The target was an MmcQ-like protein, and the binder was a 92-residue minibinder.

Target sequence: MVELSDIRAATDGLPRSYEVLVRDRIKFRVGQIVYLAVAPDERSMGIAFPRDERDAAIAAEPAKFFRPVPSDERYQWIQVHLDAIDRTELRELVLDAWQLCVPQRVAAEYLARPHRK

Starting binder: GLSPEDVEEALEALKEILLYAPYVKLIGPPDPHPNGPSEEEIREAIEIIRELLRRYAAETDEDERRFIMQQVVTVMEDYGLSFEDVRRLIRQ

Modelled complex:
């Protein structure tokens, strides 16, 4: 349902955010922190997500969310099926993930901006 | 360069974070190095950490200081660097 171009659109303009290619995987970072990583087949993405909320999200919406691999379980991270979400959900997930990474003031300043045209 | 006082303050702060890991949220998984990082990659990681520690020492906002240390820990996880590795290599 959502594609890489939708992910790029959702991340565009987020302060301190930038795209990198790490081997075959497209990632989005704030400084040295990865908050979104697109799977090589582009059918799923890992995204920053509160660790203590992850199990509940998977239980509530297993068509959308799945567990990261065991080595990643200690991180604030969740896996998302891109086929199962729309652009509105994508934008919400991306904004929430980015807010986990930046200083609170940076997030507050961005969210206080007037409507963009 | 960092002044010796700035380096020691930043290293002490890093040490405390690593001992009491519950205060630092590990956000994104590190970039893997399947055959271990090369010597050049380690050198590059140390330069990134050095700059982050310099910014930490100059930064007064606690939220920004926490953000900087999250990045230091992230780089250490990515390259498999212990506190002793960082302390030794930064002082060179």
């Amino acid at each position: 349902m959502v594609e890489l171009s939708d992910i790029r659109a959702a991340t565009d303009g987020l302060p301190r955010s930038y795209e990198v290619l790490v081997r075959d995987r497209i990632k989005f970072r704030v400084g040295q922190i990865v908050y979104l990583a697109v799977a090589p087949d582009e059918r799923s993405m890992g995204i920053a997500f509160p660790r203590d909320e992850r199990d509940a999200a998977i239980a509530a919406e297993p068509a959308k969310f799945f567990r990261p691999v065991p080595s990643d379980e200690r991180y604030q991270w969740i896996q998302v099926h891109l086929d199962a979400i729309d652009r509105t959900e994508l934008r919400e997930l991306v904004l929430d993930a980015w807010q986990l990474c930046v200083p609170q003031r940076v997030a507050a300043e961005y969210l206080a901006r007037p409507h963009r045209k | 360069g960092l002044s010796p006082e700035d380096v020691e303050e930043a290293l002490e702060a890093l040490k405390e974070i690593l001992l009491y890991a519950p205060y630092v949220k590990l956000i994104g998984p590190p970039d893997p190095h399947p055959n271990g990082p090369s010597e050049e990659e380690i050198r590059e990681a140390i330069e990134i950490i050095r700059e982050l520690l310099r910014r930490y020492a100059a930064e007064t906002d606690e939220d920004e200081r926490r953000f900087i240390m999250q990045q230091v820990v992230t780089v250490m996880e990515d390259y498999g660097l212990s506190f002793e590795d960082v302390r030794r290599l930064i002082r060179q």

The site on the target included strand residues such as V22, K27, I33, V34 and W77, loops bearing R16, R23, Q32 and R74 through Q76, and a stretch from L100 to R105. The binder met it mainly with a long loop and its third helix. All structures and outcomes here were computed, and none was confirmed by experiment.

The first variant was K25L+I27W, in the binder's loop, where K25 lay against target Q76 and I27 against I33 and C101. With the starting design as the baseline, predicted affinity stayed about level. L25 made no lasting contact, while W27 reached target Q76, L100 and C101. Binder G28 lost its backbone hydrogen bond to target V34, so gains and losses may have cancelled.

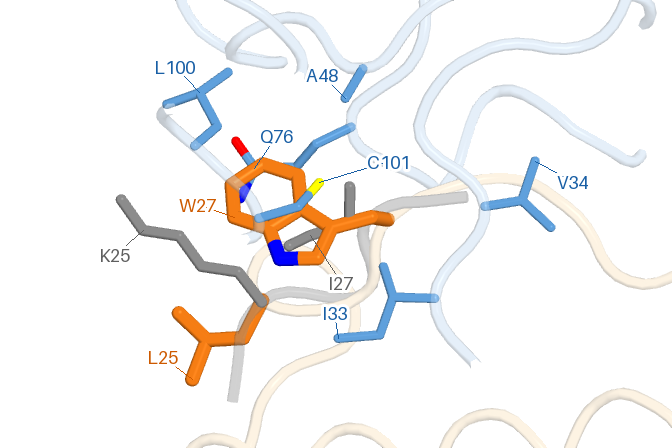
K25L+I27W near target I33, Q76, L100 and C101, with old side chains gray, new ones orange and target residues blue. The close-ups each come from a single predicted structure, whose polar contacts are dashed; the discussion ignores those that don't recur across predictions.

Next came G28A+D63R. G28 made that bond to V34, and D63, in the third helix, grazed target P103, Q104 and R105. Relative to the start, predicted affinity was neither raised nor lowered. A28 nestled against target V34 and W77, suggesting room for a small side chain, but R63 put a positive charge beside target R105.

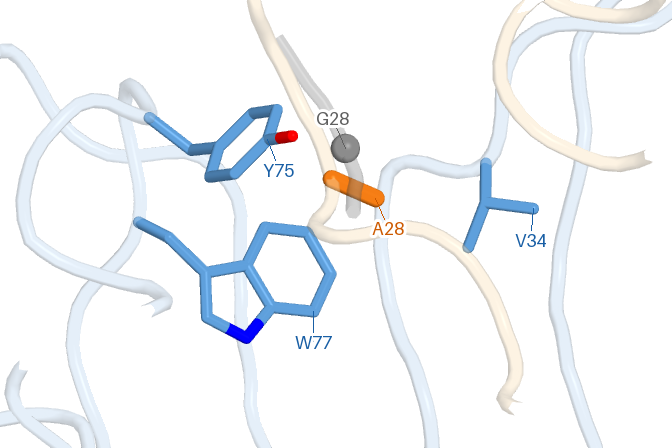
G28A beside target V34, Y75 and W77.

P32V+Q71T changed a loop proline whose backbone bonded to target R23, and a third-helix glutamine that rested on target G31, Q32 and I33 and bonded to the Q32 backbone. Checked in silico, it looked like a downgrade. V32 kept its bond, but T71 only touched Q32, and binder F67 left target I33. Threonine was probably too short to do the glutamine's job.

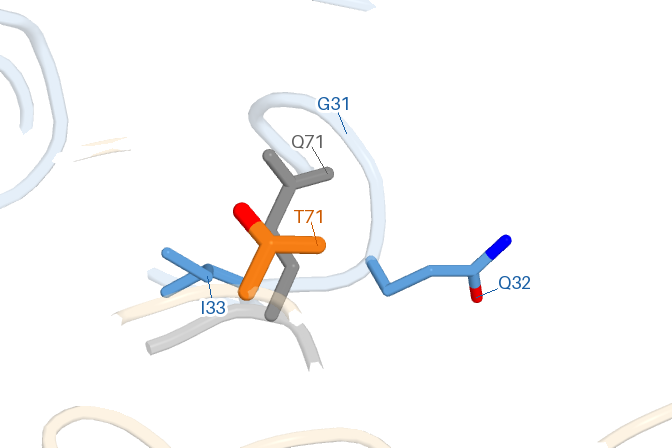
Q71T beside target G31, Q32 and I33.

G28F+E64Q altered the glycine bonded to target V34 and a third-helix glutamate that paired with target R16 and touched P103. This binder was predicted to fall far short of the best design so far. It could not be placed reliably on the target. A ring crowding the loop or the loss of a salt bridge could each have been responsible.

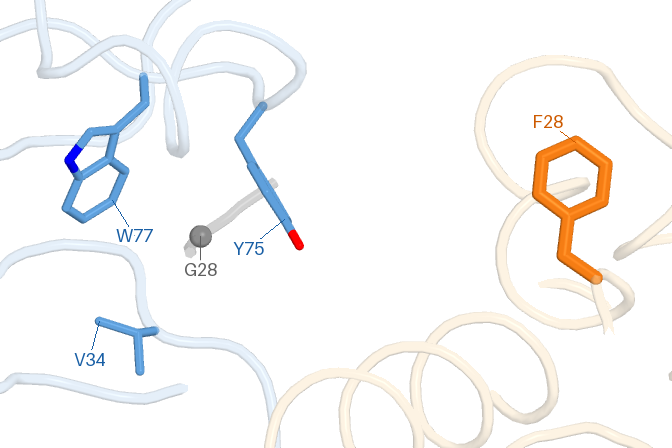
G28F, laid onto the earlier design's pose, beside target V34, Y75 and W77.

In K25E+L52I, the lysine had rested on target Q76, and L52, in the second helix, had brushed Q32. The result was a looser predicted binder. E25 scarcely reached Q76, I52 still only brushed Q32, and binder F67 shifted from target I33 to V102. Weakened packing may have accounted for the drop.

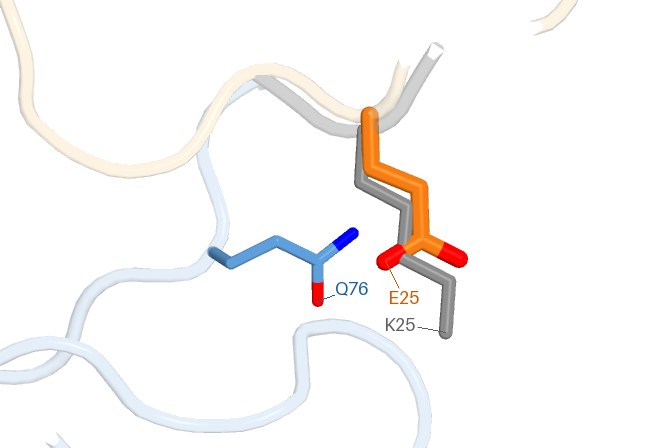
K25E beside target Q76.

L26W+L52I paired the same swap near target Q32 with one at L26, which lay on target Y75 and shared a backbone hydrogen bond with Q76. It lowered predicted affinity sharply. W26 preserved both interactions, but I52 lost touch, and binder G28, I48 and F67 lost contacts with target V34, Q32 and I33, respectively. The bulky indole may have nudged the binder out of place.

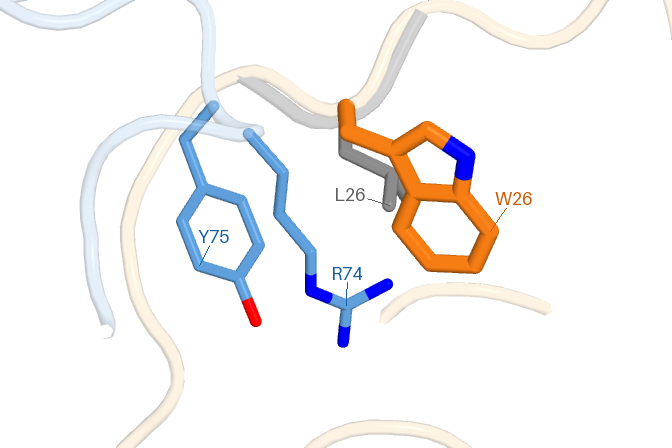
L26W beside target R74 and Y75.

K25N+T74V revisited the lysine on target Q76 and changed a third-helix threonine at the fringe of target Q32 and I33. Predicted affinity was essentially unchanged. N25 hydrogen-bonded to Q76, and V74 remained as peripheral as the similarly sized threonine.

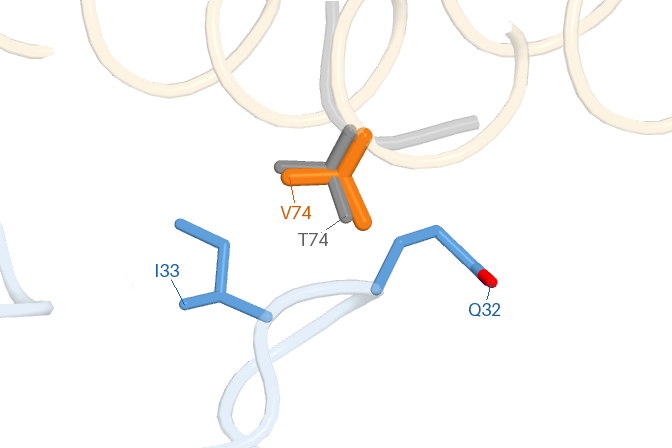
T74V beside target Q32 and I33.

D63S+E64Q+T74I fell entirely in the third helix, where D63 skimmed target P103 through R105, E64 paired with R16, and T74 skimmed Q32 and I33. In silico, it looked like a major downgrade. Again no reliable pose emerged. E64Q was common to both such variants, pointing toward the lost charge without isolating it.

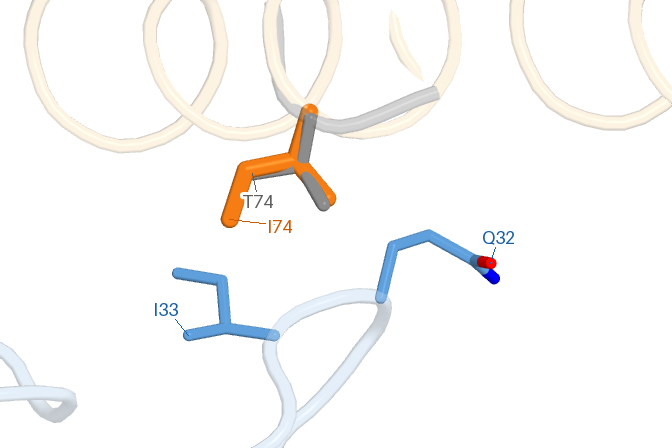
T74I, laid onto the earlier design's pose, beside target Q32 and I33.

G28S+H33R+D63E changed the glycine bonded to target V34, a loop histidine grazing R23, and the aspartate grazing P103 through R105. This binder outperformed the starting design in predicted binding and became the best design so far, with all three swaps carried forward. S28 touched target V34 and hydrogen-bonded to its backbone. E63, longer than aspartate, lay against target Q104 and R105 and bonded to their backbones. R33 brought a like charge near target R23, though binder D31 gained a salt bridge to that arginine, and binder E77 engaged target Y75. The added hydrogen bonds plausibly helped, but no single swap could be credited.

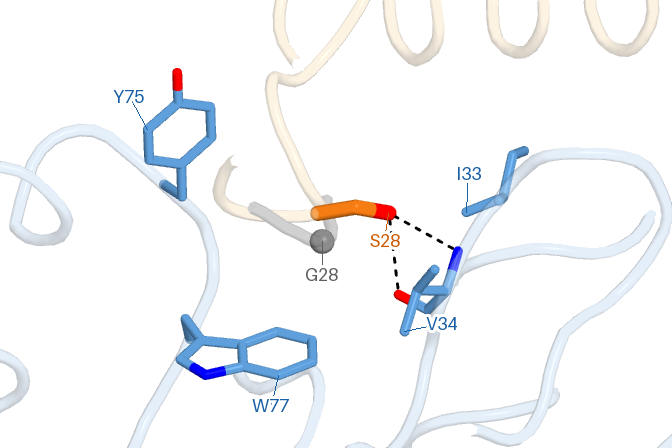
G28S among target I33, V34, Y75 and W77.

R55Q+E77M followed. R55, in the second helix, had no regular partner, whereas E77, in the third, formed a salt bridge with target R74 and a hydrogen bond with Y75. The variant was predicted to bind about as tightly as the best design so far. Q55 also stayed clear of the target, and M77 hardly touched R74 or Y75, suggesting that the glutamate's interactions were dispensable.

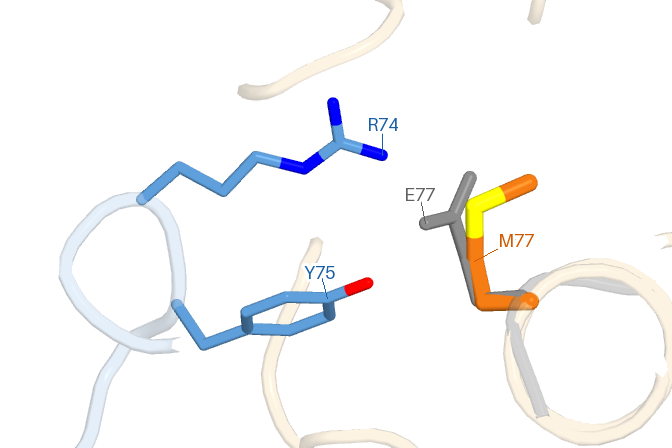
E77M beside target R74 and Y75.

P29Y+P30L+R33N reworked the loop, where P29 sat against target D72, Y75 and W77, P30 against Y75, and R33 near R23. Predicted affinity fell steeply. Y29 retained only Y75, L30 and N33 made glancing contacts, and binder D31 left target V22 and approached the like-charged D24. Proline restricts the backbone, so removing both probably disturbed a shape that fitted the aromatic patch.

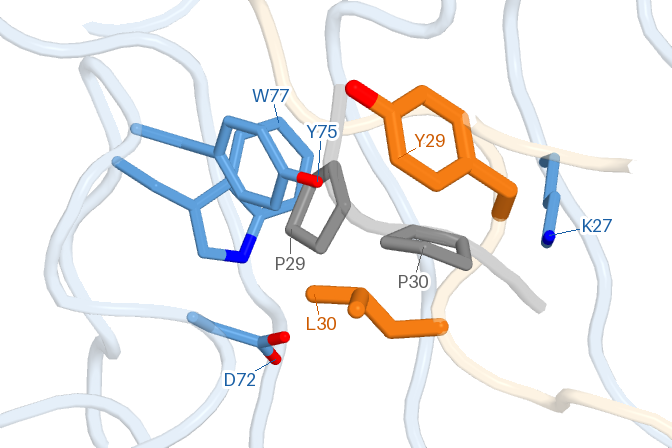
P29Y+P30L near target K27, D72, Y75 and W77, with the old binder laid onto the new pose.

L26V+E64I replaced the leucine on target Y75 and Q76 and the glutamate paired with R16. Relative to the best design so far, predicted affinity was greatly lowered. V26 kept the leucine's contacts and binder I27 gained some, but I64 merely grazed target R105. The missing salt bridge again offered a likely explanation.

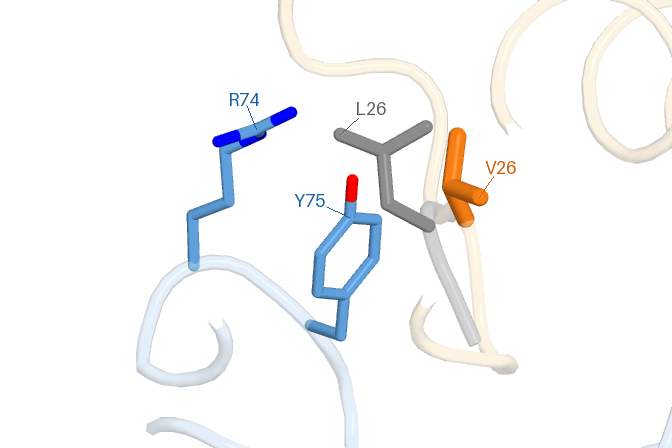
L26V beside target R74 and Y75.

I48M+E63K+E77S changed a second-helix isoleucine resting on target Q32, the glutamate bonded to Q104 and R105, and the glutamate engaging R74 and Y75. The modelling showed a large downgrade. M48 and K63 kept only faint contacts, S77 had no steady one, and binder F67 left target P103. Since E77 had been replaced before at no evident cost, the losses at positions 48 and 63 seemed likelier causes.

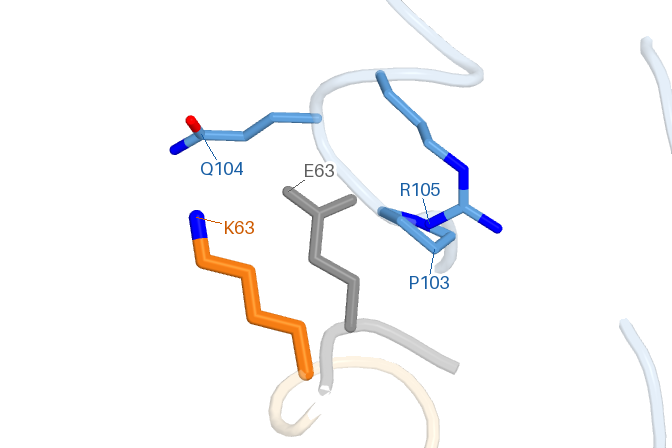
E63K beside target P103, Q104 and R105.

L26F+E63Y+V75A involved the leucine on target Y75, the glutamate at Q104 and R105, and a third-helix valine touching Q32. This binder underperformed the best design so far in predicted binding. F26 held the old contacts, but Y63 lost the backbone hydrogen bonds, and A75 no longer reached Q32. Either loss could have contributed.

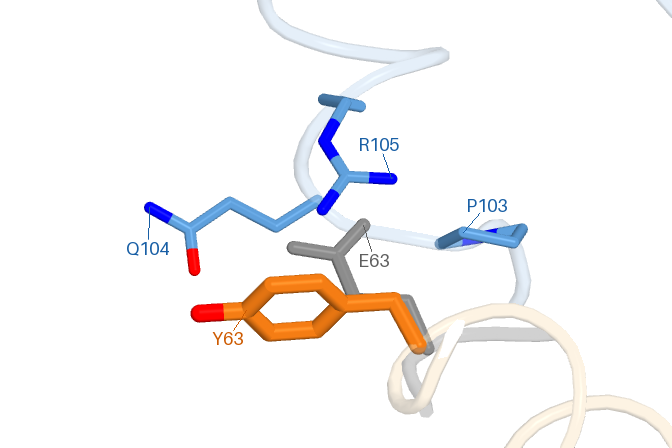
E63Y beside target P103, Q104 and R105.

P29F+E64W put aromatic rings in place of the proline on target D72, Y75 and W77 and the glutamate paired with R16. The result was a much looser predicted binder. F29 moved to target R25 and K27, and binder S28 lost its hold on V34. W64 touched target R16, P103 and V106 but could form no salt bridge. The new packing apparently did not repay a displaced loop and a lost charge.

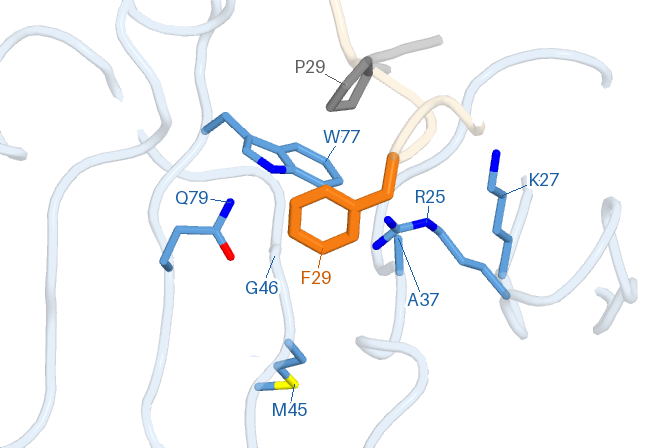
P29F near target R25, K27 and W77, with the old binder laid onto the new pose.

In D61S+F67I+Q71S, loop residue D61 had paired with target R105, third-helix F67 had covered V30, I33 and P103, and Q71 had spanned G31 through I33. The swaps lowered predicted affinity markedly. S61 lost the salt bridge, I67 touched only target V102 and P103, and S71 kept just Q32 and the bond to its backbone. The smaller side chains probably left the hydrophobic surface around I33 poorly covered.

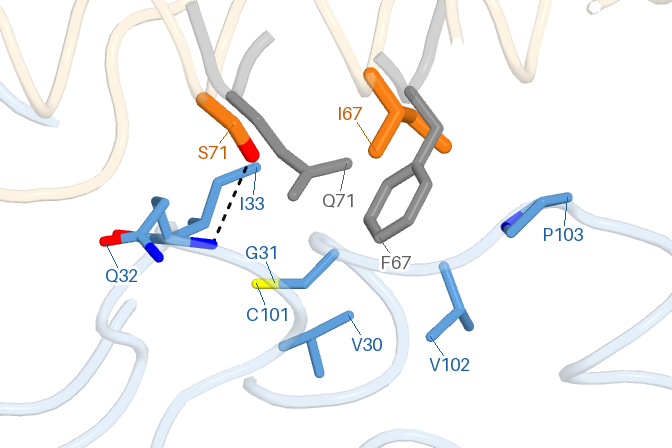
F67I+Q71S near target V30, G31, Q32, I33, V102 and P103.

L18E+E77M changed a first-helix leucine with no regular target partner and the glutamate engaging target R74 and Y75. Predicted affinity was raised, and both swaps were carried forward into a new best design so far. E18 stayed off the target and M77 made only slight contact, while binder L26 gained packing against target R74. E77M had been neutral alongside R55Q, hinting at a role for L18E, but the contacts did not explain the gain well.

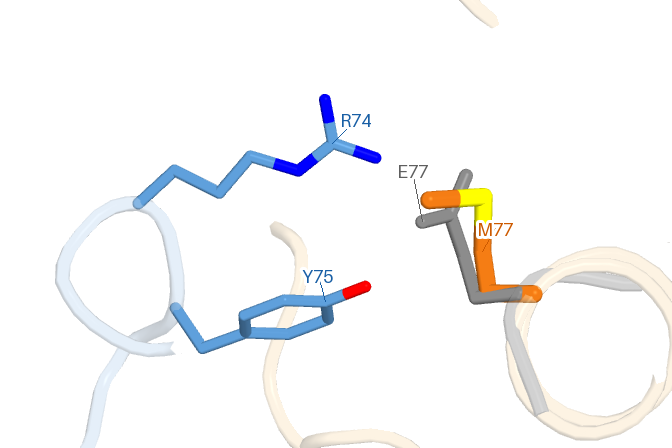
E77M beside target R74 and Y75.

K25T+E63H changed the lysine on target Q76 and the glutamate that now also formed a salt bridge with R105. In silico, it looked like a wash, and neither swap was kept. T25 still touched Q76, while H63 only brushed target P103. Binder I27 gained target L100, which may have compensated, but E63's bonds evidently were not indispensable.

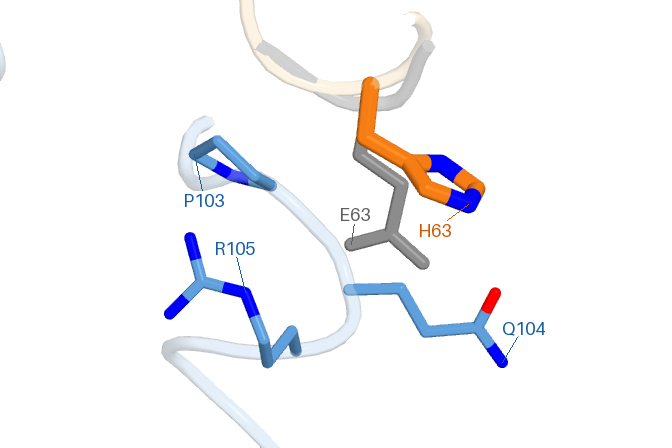
E63H beside target P103, Q104 and R105.

The best design overall carried L18E+G28S+H33R+D63E+E77M. It was predicted to bind far better than the start, with a confidently modelled interface.

Final binder: GLSPEDVEEALEALKEIELYAPYVKLISPPDPRPNGPSEEEIREAIEIIRELLRRYAAETDEEERRFIMQQVVTVMMDYGLSFEDVRRLIRQ

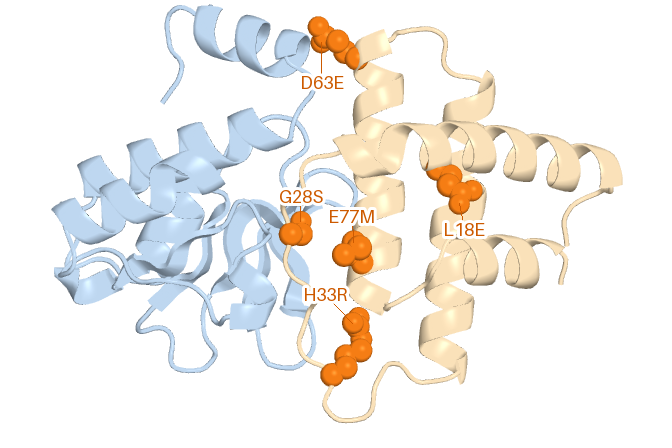
The final complex, with the target pale blue, the binder pale orange and side chains that differ from the start as orange spheres.

For this target, the predictions favored a binder loop that kept its shape: L26 against target Y75 and bonded to the Q76 backbone, hydrophobic I27 on I33 and C101, a small residue such as serine at 28 beside V34, and prolines at 29 and 30 on the aromatic patch. On the helices, they favored aromatic F67 over target V30, I33 and P103, the long polar Q71 across G31 through I33, and I48 and V75 against Q32.

Acidic side chains suited the target's basic patches, with binder D31 facing R23 and K27, and D61, E63 and E64 facing R105 or R16. Every variant that replaced E64 fared far worse, whereas positions 25, 63 and 77 each tolerated some alternatives. The predictions argued against neutralizing E64, putting large rings at 28 or 29, and shrinking F67 or Q71. Because swaps always came in groups, these preferences remained inferences.